Designing an antibody Fv against translation initiation factor IF-3

The target, IF-3 from uncultured Oscillibacter sp. (possibly a single domain), whose residues carry no prefix: MNYGKFRFEQSKREKEARKNQHVVEIKEIRMSPGIDIGDFNTKLKNAQKFIAEGNRVKVSVRFRGREMAHTDIGRTLLKRFAEQCAETAALDKDAKLEGRMMSIFLSPKTGK

The starting Fv, with heavy (H:) and light (L:) chains each numbered sequentially: VH: QVQLQQSGPELVRPGASVKMSCKASGYISDDAPFHWVKQRPGQALEWIGMIRLSSGSTTLNQKFRGKATLNVDKSSNTAYMQLSSLTSEDSAVYYCARRMVLSDYWGQGTTLTVSS VL: DIQMTQSPASLSASVGETVTITCRASENIKTPLTWYQQKQGKSPQLLVYNANDLDEGVPSRFSGSGSGTQFSLKINSLQPEDFGGYFCQHLEGHTATFGGGTKLEVK

The two are predicted to dock like this:
Amino acid sequence: MNYGKFRFEQSKREKEARKNQHVVEIKEIRMSPGIDIGDFNTKLKNAQKFIAEGNRVKVSVRFRGREMAHTDIGRTLLKRFAEQCAETAALDKDAKLEGRMMSIFLSPKTGK
Amino acid sequence: QVQLQQSGPELVRPGASVKMSCKASGYISDDAPFHWVKQRPGQALEWIGMIRLSSGSTTLNQKFRGKATLNVDKSSNTAYMQLSSLTSEDSAVYYCARRMVLSDYWGQGTTLTVSS
Amino acid sequence: DIQMTQSPASLSASVGETVTITCRASENIKTPLTWYQQKQGKSPQLLVYNANDLDEGVPSRFSGSGSGTQFSLKINSLQPEDFGGYFCQHLEGHTATFGGGTKLEVK
Repeated sequence: MNYGKFRFEQSKREKEARKNQHVVEIKEIRMSPGIDIGDFNTKLKNAQKFIAEGNRVKVSVRFRGREMAHTDIGRTLLKRFAEQCAETAALDKDAKLEGRMMSIFLSPKTGK
Repeated sequence: QVQLQQSGPELVRPGASVKMSCKASGYISDDAPFHWVKQRPGQALEWIGMIRLSSGSTTLNQKFRGKATLNVDKSSNTAYMQLSSLTSEDSAVYYCARRMVLSDYWGQGTTLTVSS
Repeated sequence: DIQMTQSPASLSASVGETVTITCRASENIKTPLTWYQQKQGKSPQLLVYNANDLDEGVPSRFSGSGSGTQFSLKINSLQPEDFGGYFCQHLEGHTATFGGGTKLEVK
């Protein structure tokens, strides 16, 4: 038995096994407080696709400069985003402002 | 608050070109585009296209390709639309708009009359 | 392209009546439908987004409903300020398709 070939084949099998494991990923979607409705709908569609693929989605609003005086806008946007995903996703965490980013997390619903 | 101020009414001859403006004031998101919309008297609105203030990137309704050209001046927060080869079918009110999820902002409209 | 057929084109009603305006899409639409009010000589004003969600400040006598190809705007107990134009809008990406409009006139 060629020991070098054996170790190469073992490493290859381990690498392929890791690739075949289902890994729940966190996909990120970012938007501004003044996002256009067309852009919002596009990001919403992308989030729904990620959820359908079994991924958790972090949805964030980034505030710049004077936008920080109006963080309630971000909370309302994230609420609407979560509501429009509610048939297929559960809201894991309420909107939380950390620095200049307000975020929520959406996870696939696993059952009825 | 966002306010959109459009340029004044235009009276032009067939075959000419016209350039109209839409100046934004108040809170402005660099990501949100300016939309342009046409409305002939008594008729439905038609979407012409959009342009992003930050990049000048445009998306144009195929129906207006060759008719409308969109530009921006970021320093003055102003969007421009030029209409070329004017005919009586171009006589309409033209609106600019910023269409945000939580708010819609429309200009007052620019009336274009194409008269021989 | 998706076409939006709005009906009726014209509607006469009295203050206090309830009216319904409809929009039919030529095929199932997946993005939410929007309703606008437009007063004579004025720019459009957002009423309803996402087919059934009222914009801020819109009176509760307005309601939107529907999905797929059929959508309605209902106005309960008409007020004098409700007379004017109404139209629906469908968005595909950034492209907007508008219904033909409904002129709501006082009887």

All structures here were modelled, and every effect on binding is a prediction rather than a measurement.

1. S to L at position H:29 came with H to Y at position L:94. The predicted verdict was a large loss. H:S29, in CDR-H1, had hydrogen bonded to S32 and lain against G34; leucine, lacking a hydroxyl, touched E67 instead. In CDR-L3, L:H94 had bonded to both D36 and D39, whereas tyrosine reached only D39. The missing polar contacts may have mattered. The starting design remained the incumbent, the best so far.

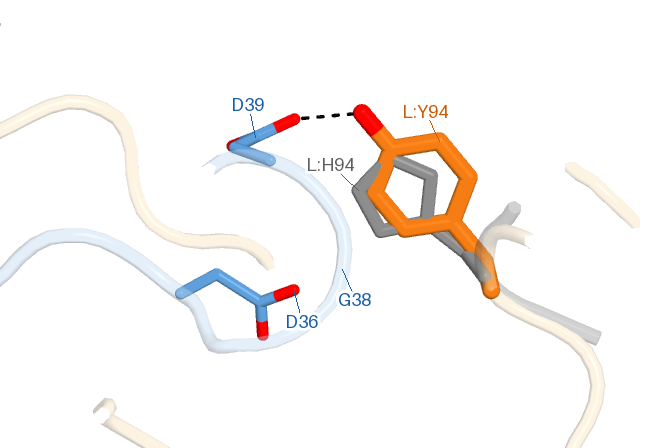
H to Y at position L:94 beside D36, G38 and D39, with the old side chain gray, the new one orange and target residues blue. Only one of the repeated predictions is pictured each time, with dashes for its possible hydrogen bonds; the text follows the consensus of the predictions, so the two can differ.

2. This variant carried P to V at position H:33 and P to F at position L:32. Its predicted binding surpassed the incumbent's. H:V33 rested on D36 as proline had. In CDR-L1, proline had only grazed the target, but L:F32 covered N41, L44 and K45 along one helix. That added surface plausibly explained the gain, though neither mutation was tested alone. Both were carried forward.

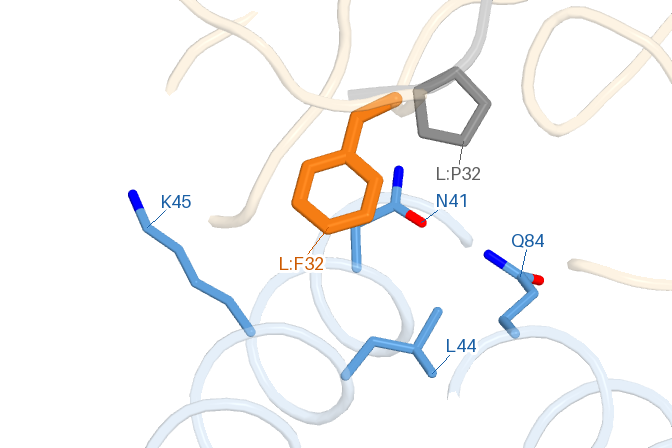
P to F at position L:32, with N41, L44, K45 and Q84.

3. The mutations were D to L at position H:30, D to Q at H:31, V to S at H:33 and F to Y at L:32. Predicted affinity was severely compromised. H:Q31 still bonded to S32 and H:S33 still met D36, but leucine could not keep the salt bridge from H:D30 to R64. L:Y32 scarcely reached the helix, suggesting that its hydroxyl fitted poorly there.

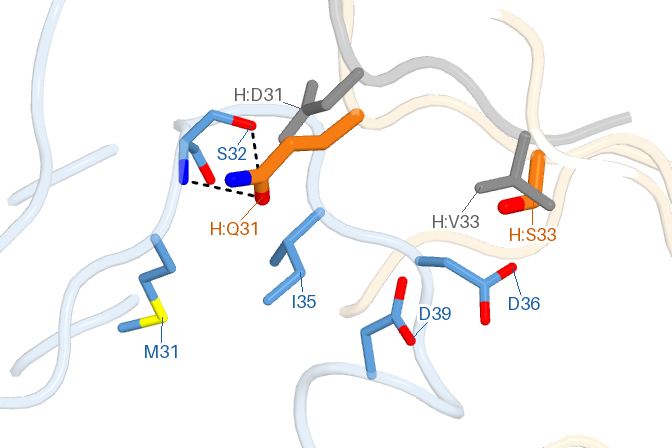
D to Q at position H:31 and V to S at H:33, with M31, S32, D36 and D39.

4. With L to F at position L:91 and G to I at position L:93, modelled binding appeared essentially unaffected. L:F91 stayed on I37 but lost a backbone hydrogen bond to N41, and L:I93 gave up glycine's bonds to G38 and T42. New bonds from L:E92 to N41 and H:R98 to G34 may have compensated. The incumbent stayed.

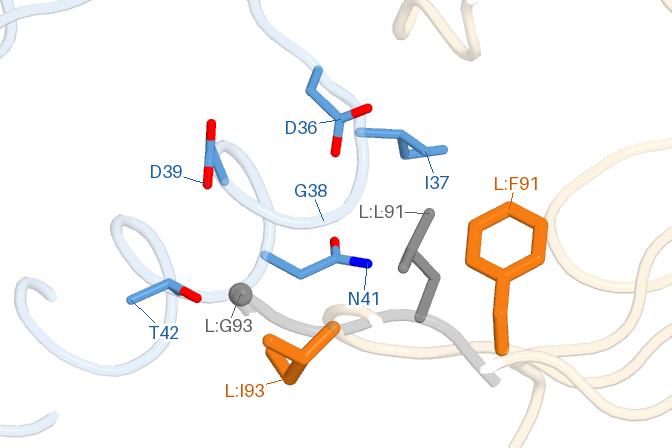
L to F at position L:91 and G to I at L:93, with I37, G38, N41 and T42.

5. Next came D to E at position H:30, V to P at H:101, K to L at L:30 and D to F at L:53. The verdict was a predicted gain. In CDR-H3, proline, having no amide hydrogen, lost valine's backbone bond to I35 but nestled against that residue while keeping I37, F40, L77 and R80. L:F53 gave CDR-L2 a new contact with Q84, and L:L30 lay on K45 as lysine had. H:E30 lost the R64 salt bridge, while L:E92 traded its bridge to K45 for a bond to T42. Better nonpolar packing probably outweighed the lost bridges, and all four mutations were kept.

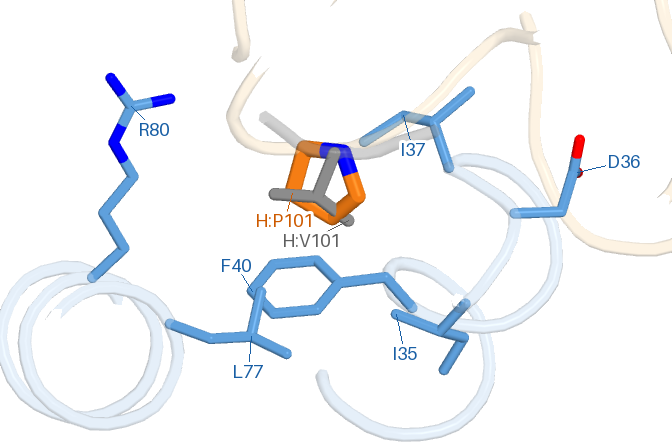
V to P at position H:101, with I35, I37, F40, L77 and R80.

6. This variant combined E to I at position H:30, Y to I at L:49, N to V at L:50 and E to W at L:92. Its predicted binding trailed the incumbent's. Contacts at H:30 and L:50 changed little, but L:I49 lost tyrosine's hydrogen bond to R80. L:W92 leaned on K45, abandoning glutamate's hold on N41 and T42, and neighboring L:G93 lost its bond to G38. The bulky indole may have displaced CDR-L3.

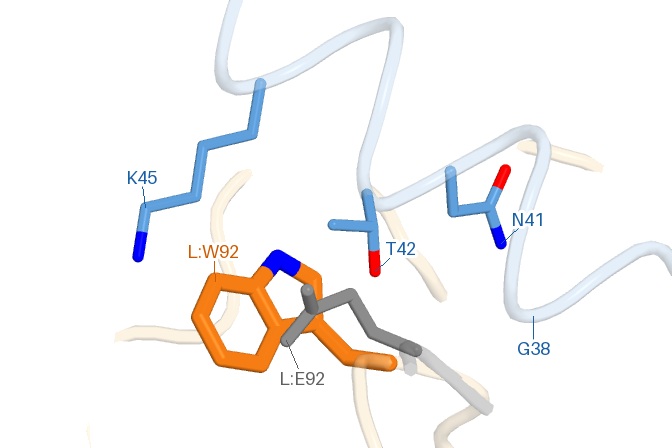
E to W at position L:92, with G38, N41, T42 and K45.

7. For G to A at position H:26 with E to F at position H:30, predicted affinity was about unaltered. Neither residue at H:26 engaged the target steadily. H:F30 settled against R64, which glutamate had only brushed, but this contact brought no evident benefit, and the incumbent stood.

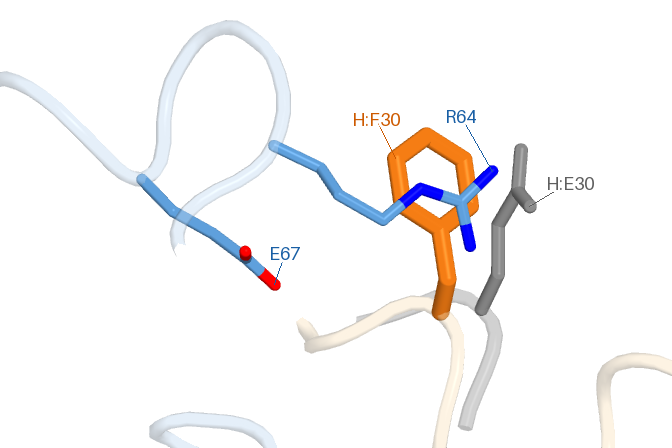
E to F at position H:30, with R64 and E67.

8. With Y to S at position H:27, R to D at H:52, L to G at L:30 and F to Y at L:32, modelled binding appeared diminished. The first three mutations removed, respectively, a hydrogen bond to E67, a salt bridge to D39 and packing on K45. L:Y32 again fell short of phenylalanine, missing L44, and L:E92 left N41 and T42. Too much changed to blame one mutation.

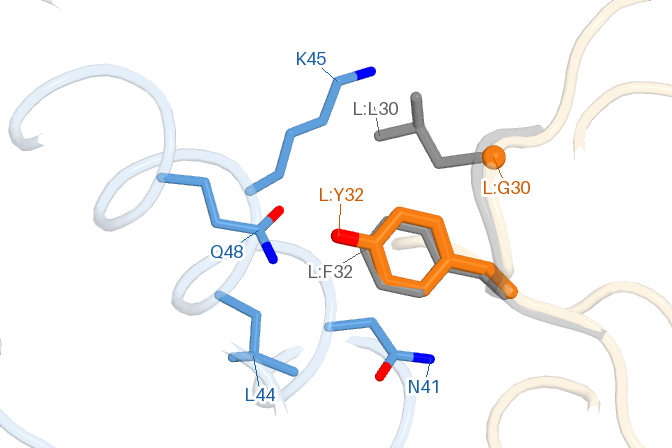
F to Y at position L:32 and L to G at L:30, with N41, L44, K45 and Q48.

9. S to L at position H:29 was joined by H to F at H:35, L to K at L:30 and L to I at L:91. The predicted verdict was a loss. Both light chain replacements preserved their contacts. H:F35 could not make histidine's hydrogen bond to D36. H:L29 gained packing on P33, G34 and E67, but H:Y27 came away from E67, perhaps crowded out.

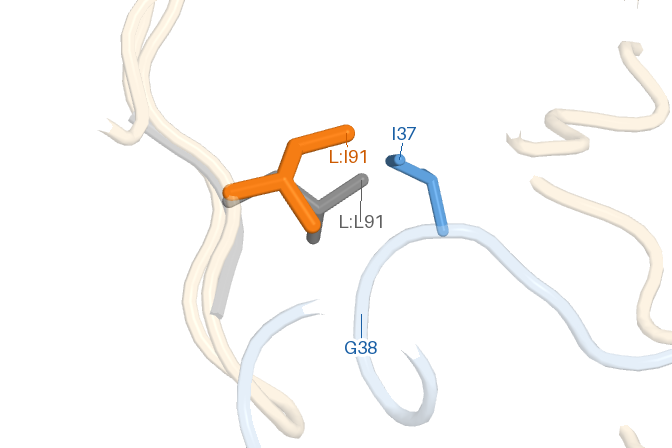
L to I at position L:91, with I37 and G38.

10. This variant had Y to R at position H:27, D to Y at H:31, L to T at L:91 and G to H at L:93. It was predicted to bind less well than the incumbent. H:R27 exchanged the E67 bond for a presumably repulsive approach to R66, and H:Y31 touched S32 without bonding to it. Small, polar L:T91 added a bond to N41 but left hydrophobic I37, while L:H93 lost the backbone bonds to G38 and T42.

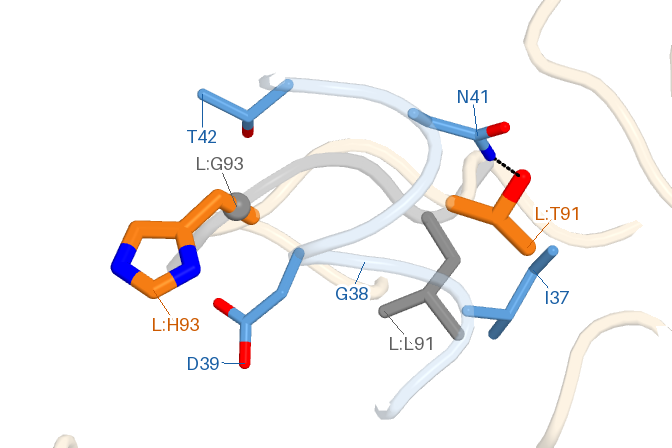
L to T at position L:91 and G to H at L:93, with I37, G38, N41 and T42.

11. For P to V at position H:101 with F to L at position L:32, predicted affinity was compromised. Valine lost the packing on I35 without recovering its earlier backbone bond. L:L32 reached N41 but neither L44 nor K45, and L:L30 also slipped off K45. Both rings seemed to fit better than their replacements, although their effects could not be separated.

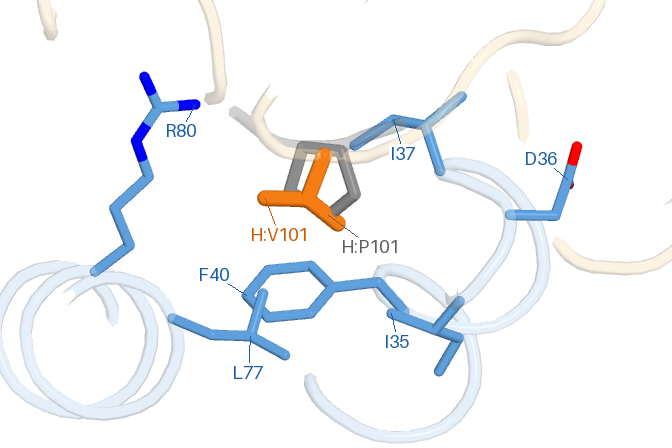
P to V at position H:101, with I35, I37, F40, L77 and R80.

12. With S to Y at position H:29, H to D at H:35, F to M at L:32 and L to F at L:91, modelled binding appeared weaker. L:M32 retained phenylalanine's partners, while L:F91 again lost the N41 bond. H:D35 no longer bonded to D36, whose charge it shared. H:Y29 spread over P33, G34, E67 and I73, but H:Y27 lost its E67 bond. As in variant 9, extra bulk at H:29 did not rescue a design lacking H:H35.

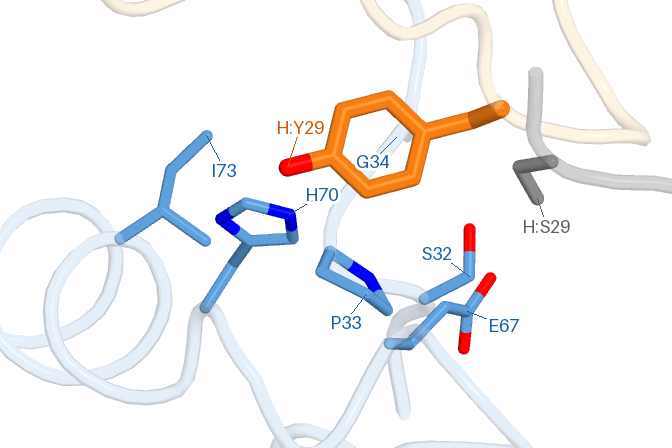
S to Y at position H:29, with P33, G34, E67 and I73.

13. R to L at position H:99 was paired with Y to I at position L:49. The verdict was a predicted gain. H:L99 kept arginine's backbone bond to I37 while removing a charge near that hydrophobic residue, a possible benefit. Framework residue L:I49 lost the R80 bond, but L:F53 moved onto R80, H:D31 formed a salt bridge with R64, and L:N50 bonded to N41. The mutated residues' own contacts did not explain the gain, and L:I49 had also appeared in the unsuccessful variant 6. Both mutations entered the incumbent.

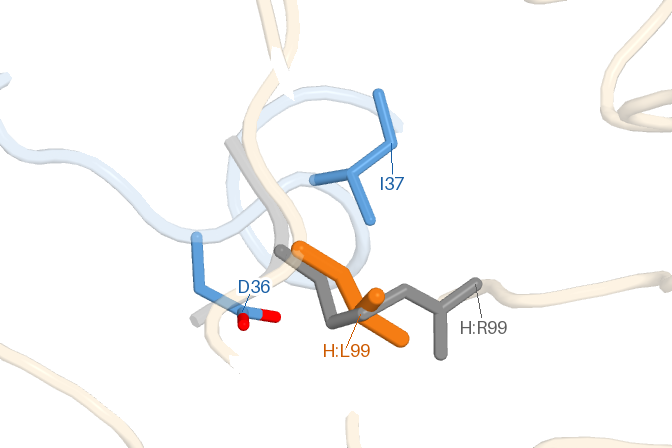
R to L at position H:99, with D36 and I37.

14. This variant carried Y to L at position H:27 and E to R at position H:30. Its predicted binding resembled the incumbent's, and it was not adopted. H:L27 lost E67 but lay against R66 and H70, so packing apparently could replace the hydrogen bond. H:R30, like glutamate, hardly met R64, which may explain why reversing the charge was tolerated.

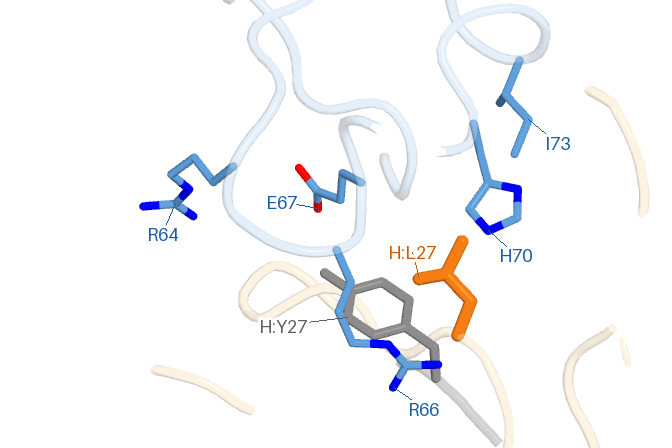
Y to L at position H:27, with R66, E67 and H70.

15. For R to N at position H:52 with L to Y at position L:91, predicted affinity was roughly unaltered. The salt bridges from H:R52 to D39 and H:D31 to R64 disappeared. L:Y91 kept leucine's contacts and added packing and a hydrogen bond at D36, possibly offsetting those losses. The incumbent was retained.

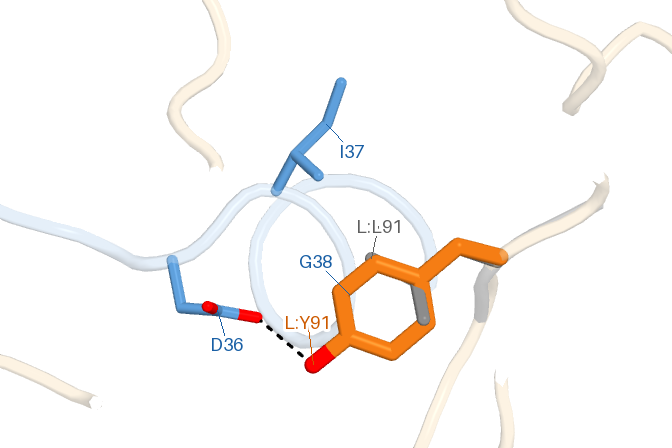
L to Y at position L:91, with D36, I37 and G38.

16. With I to N at position L:49 and G to N at position L:93, modelled binding appeared largely unaffected. L:N49 rested on I37, which isoleucine had only skimmed, and L:N93 kept the backbone bond to T42 but not that to G38. A bond to Q84 passed from L:N50 to L:T31. These exchanges seemed to balance, and neither mutation was kept.

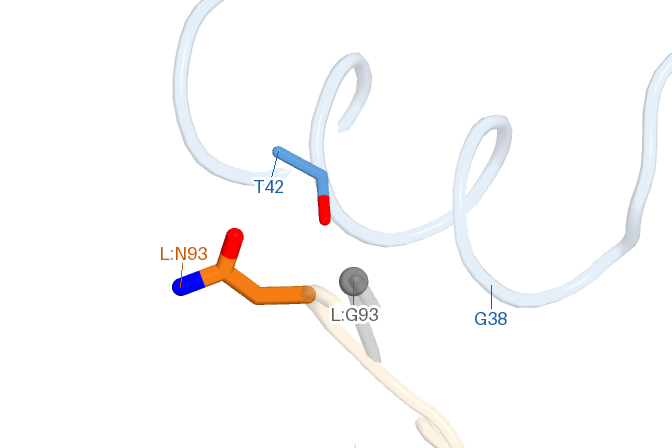
G to N at position L:93, with G38 and T42.

Variant 13 was the best overall, predicted to bind far better than the start, with a confidently modelled interface: VH: QVQLQQSGPELVRPGASVKMSCKASGYISEDAVFHWVKQRPGQALEWIGMIRLSSGSTTLNQKFRGKATLNVDKSSNTAYMQLSSLTSEDSAVYYCARLMPLSDYWGQGTTLTVSS VL: DIQMTQSPASLSASVGETVTITCRASENILTFLTWYQQKQGKSPQLLVINANFLDEGVPSRFSGSGSGTQFSLKINSLQPEDFGGYFCQHLEGHTATFGGGTKLEVK

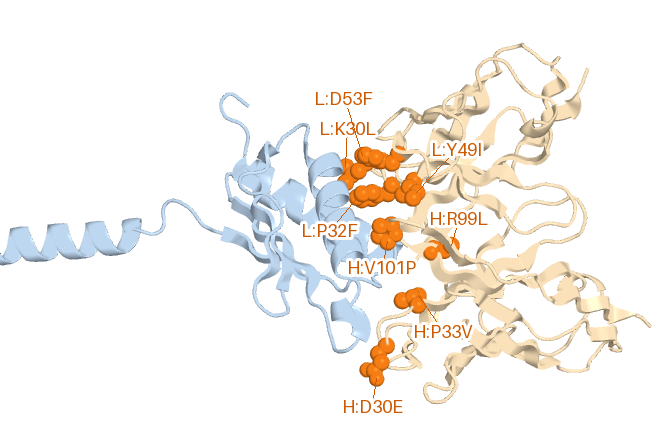
The final complex, with the target pale blue, the binder pale orange and side chains that differ from the start as orange spheres.

Although mutations were always tested in groups, the predictions favored a mainly nonpolar fit over two target helices. CDR-H3 supplied the core, with H:P101 against I35, I37, F40 and L77, H:L102 on T76, L77 and R80, and H:L99 bonded to the I37 backbone. The light chain extended it with phenylalanine at L:32 over N41, L44 and K45, phenylalanine at L:53 over R80, E83 and Q84, and a sizeable residue at L:91 on I37.

Around this core, the predictions favored polar partners: H:H35 for D36, H:D31 for S32 and R64, and L:E92 for T42 and K45. The H:R52 bridge to D39 and the L:G93 bond to G38 seemed more negotiable, and H:30 accepted varied side chains. Changes to avoid, seen only in losing combinations, included bulk at H:29, serine or arginine at H:27, replacing H:H35 or L:F32, threonine at L:91 and tryptophan at L:92.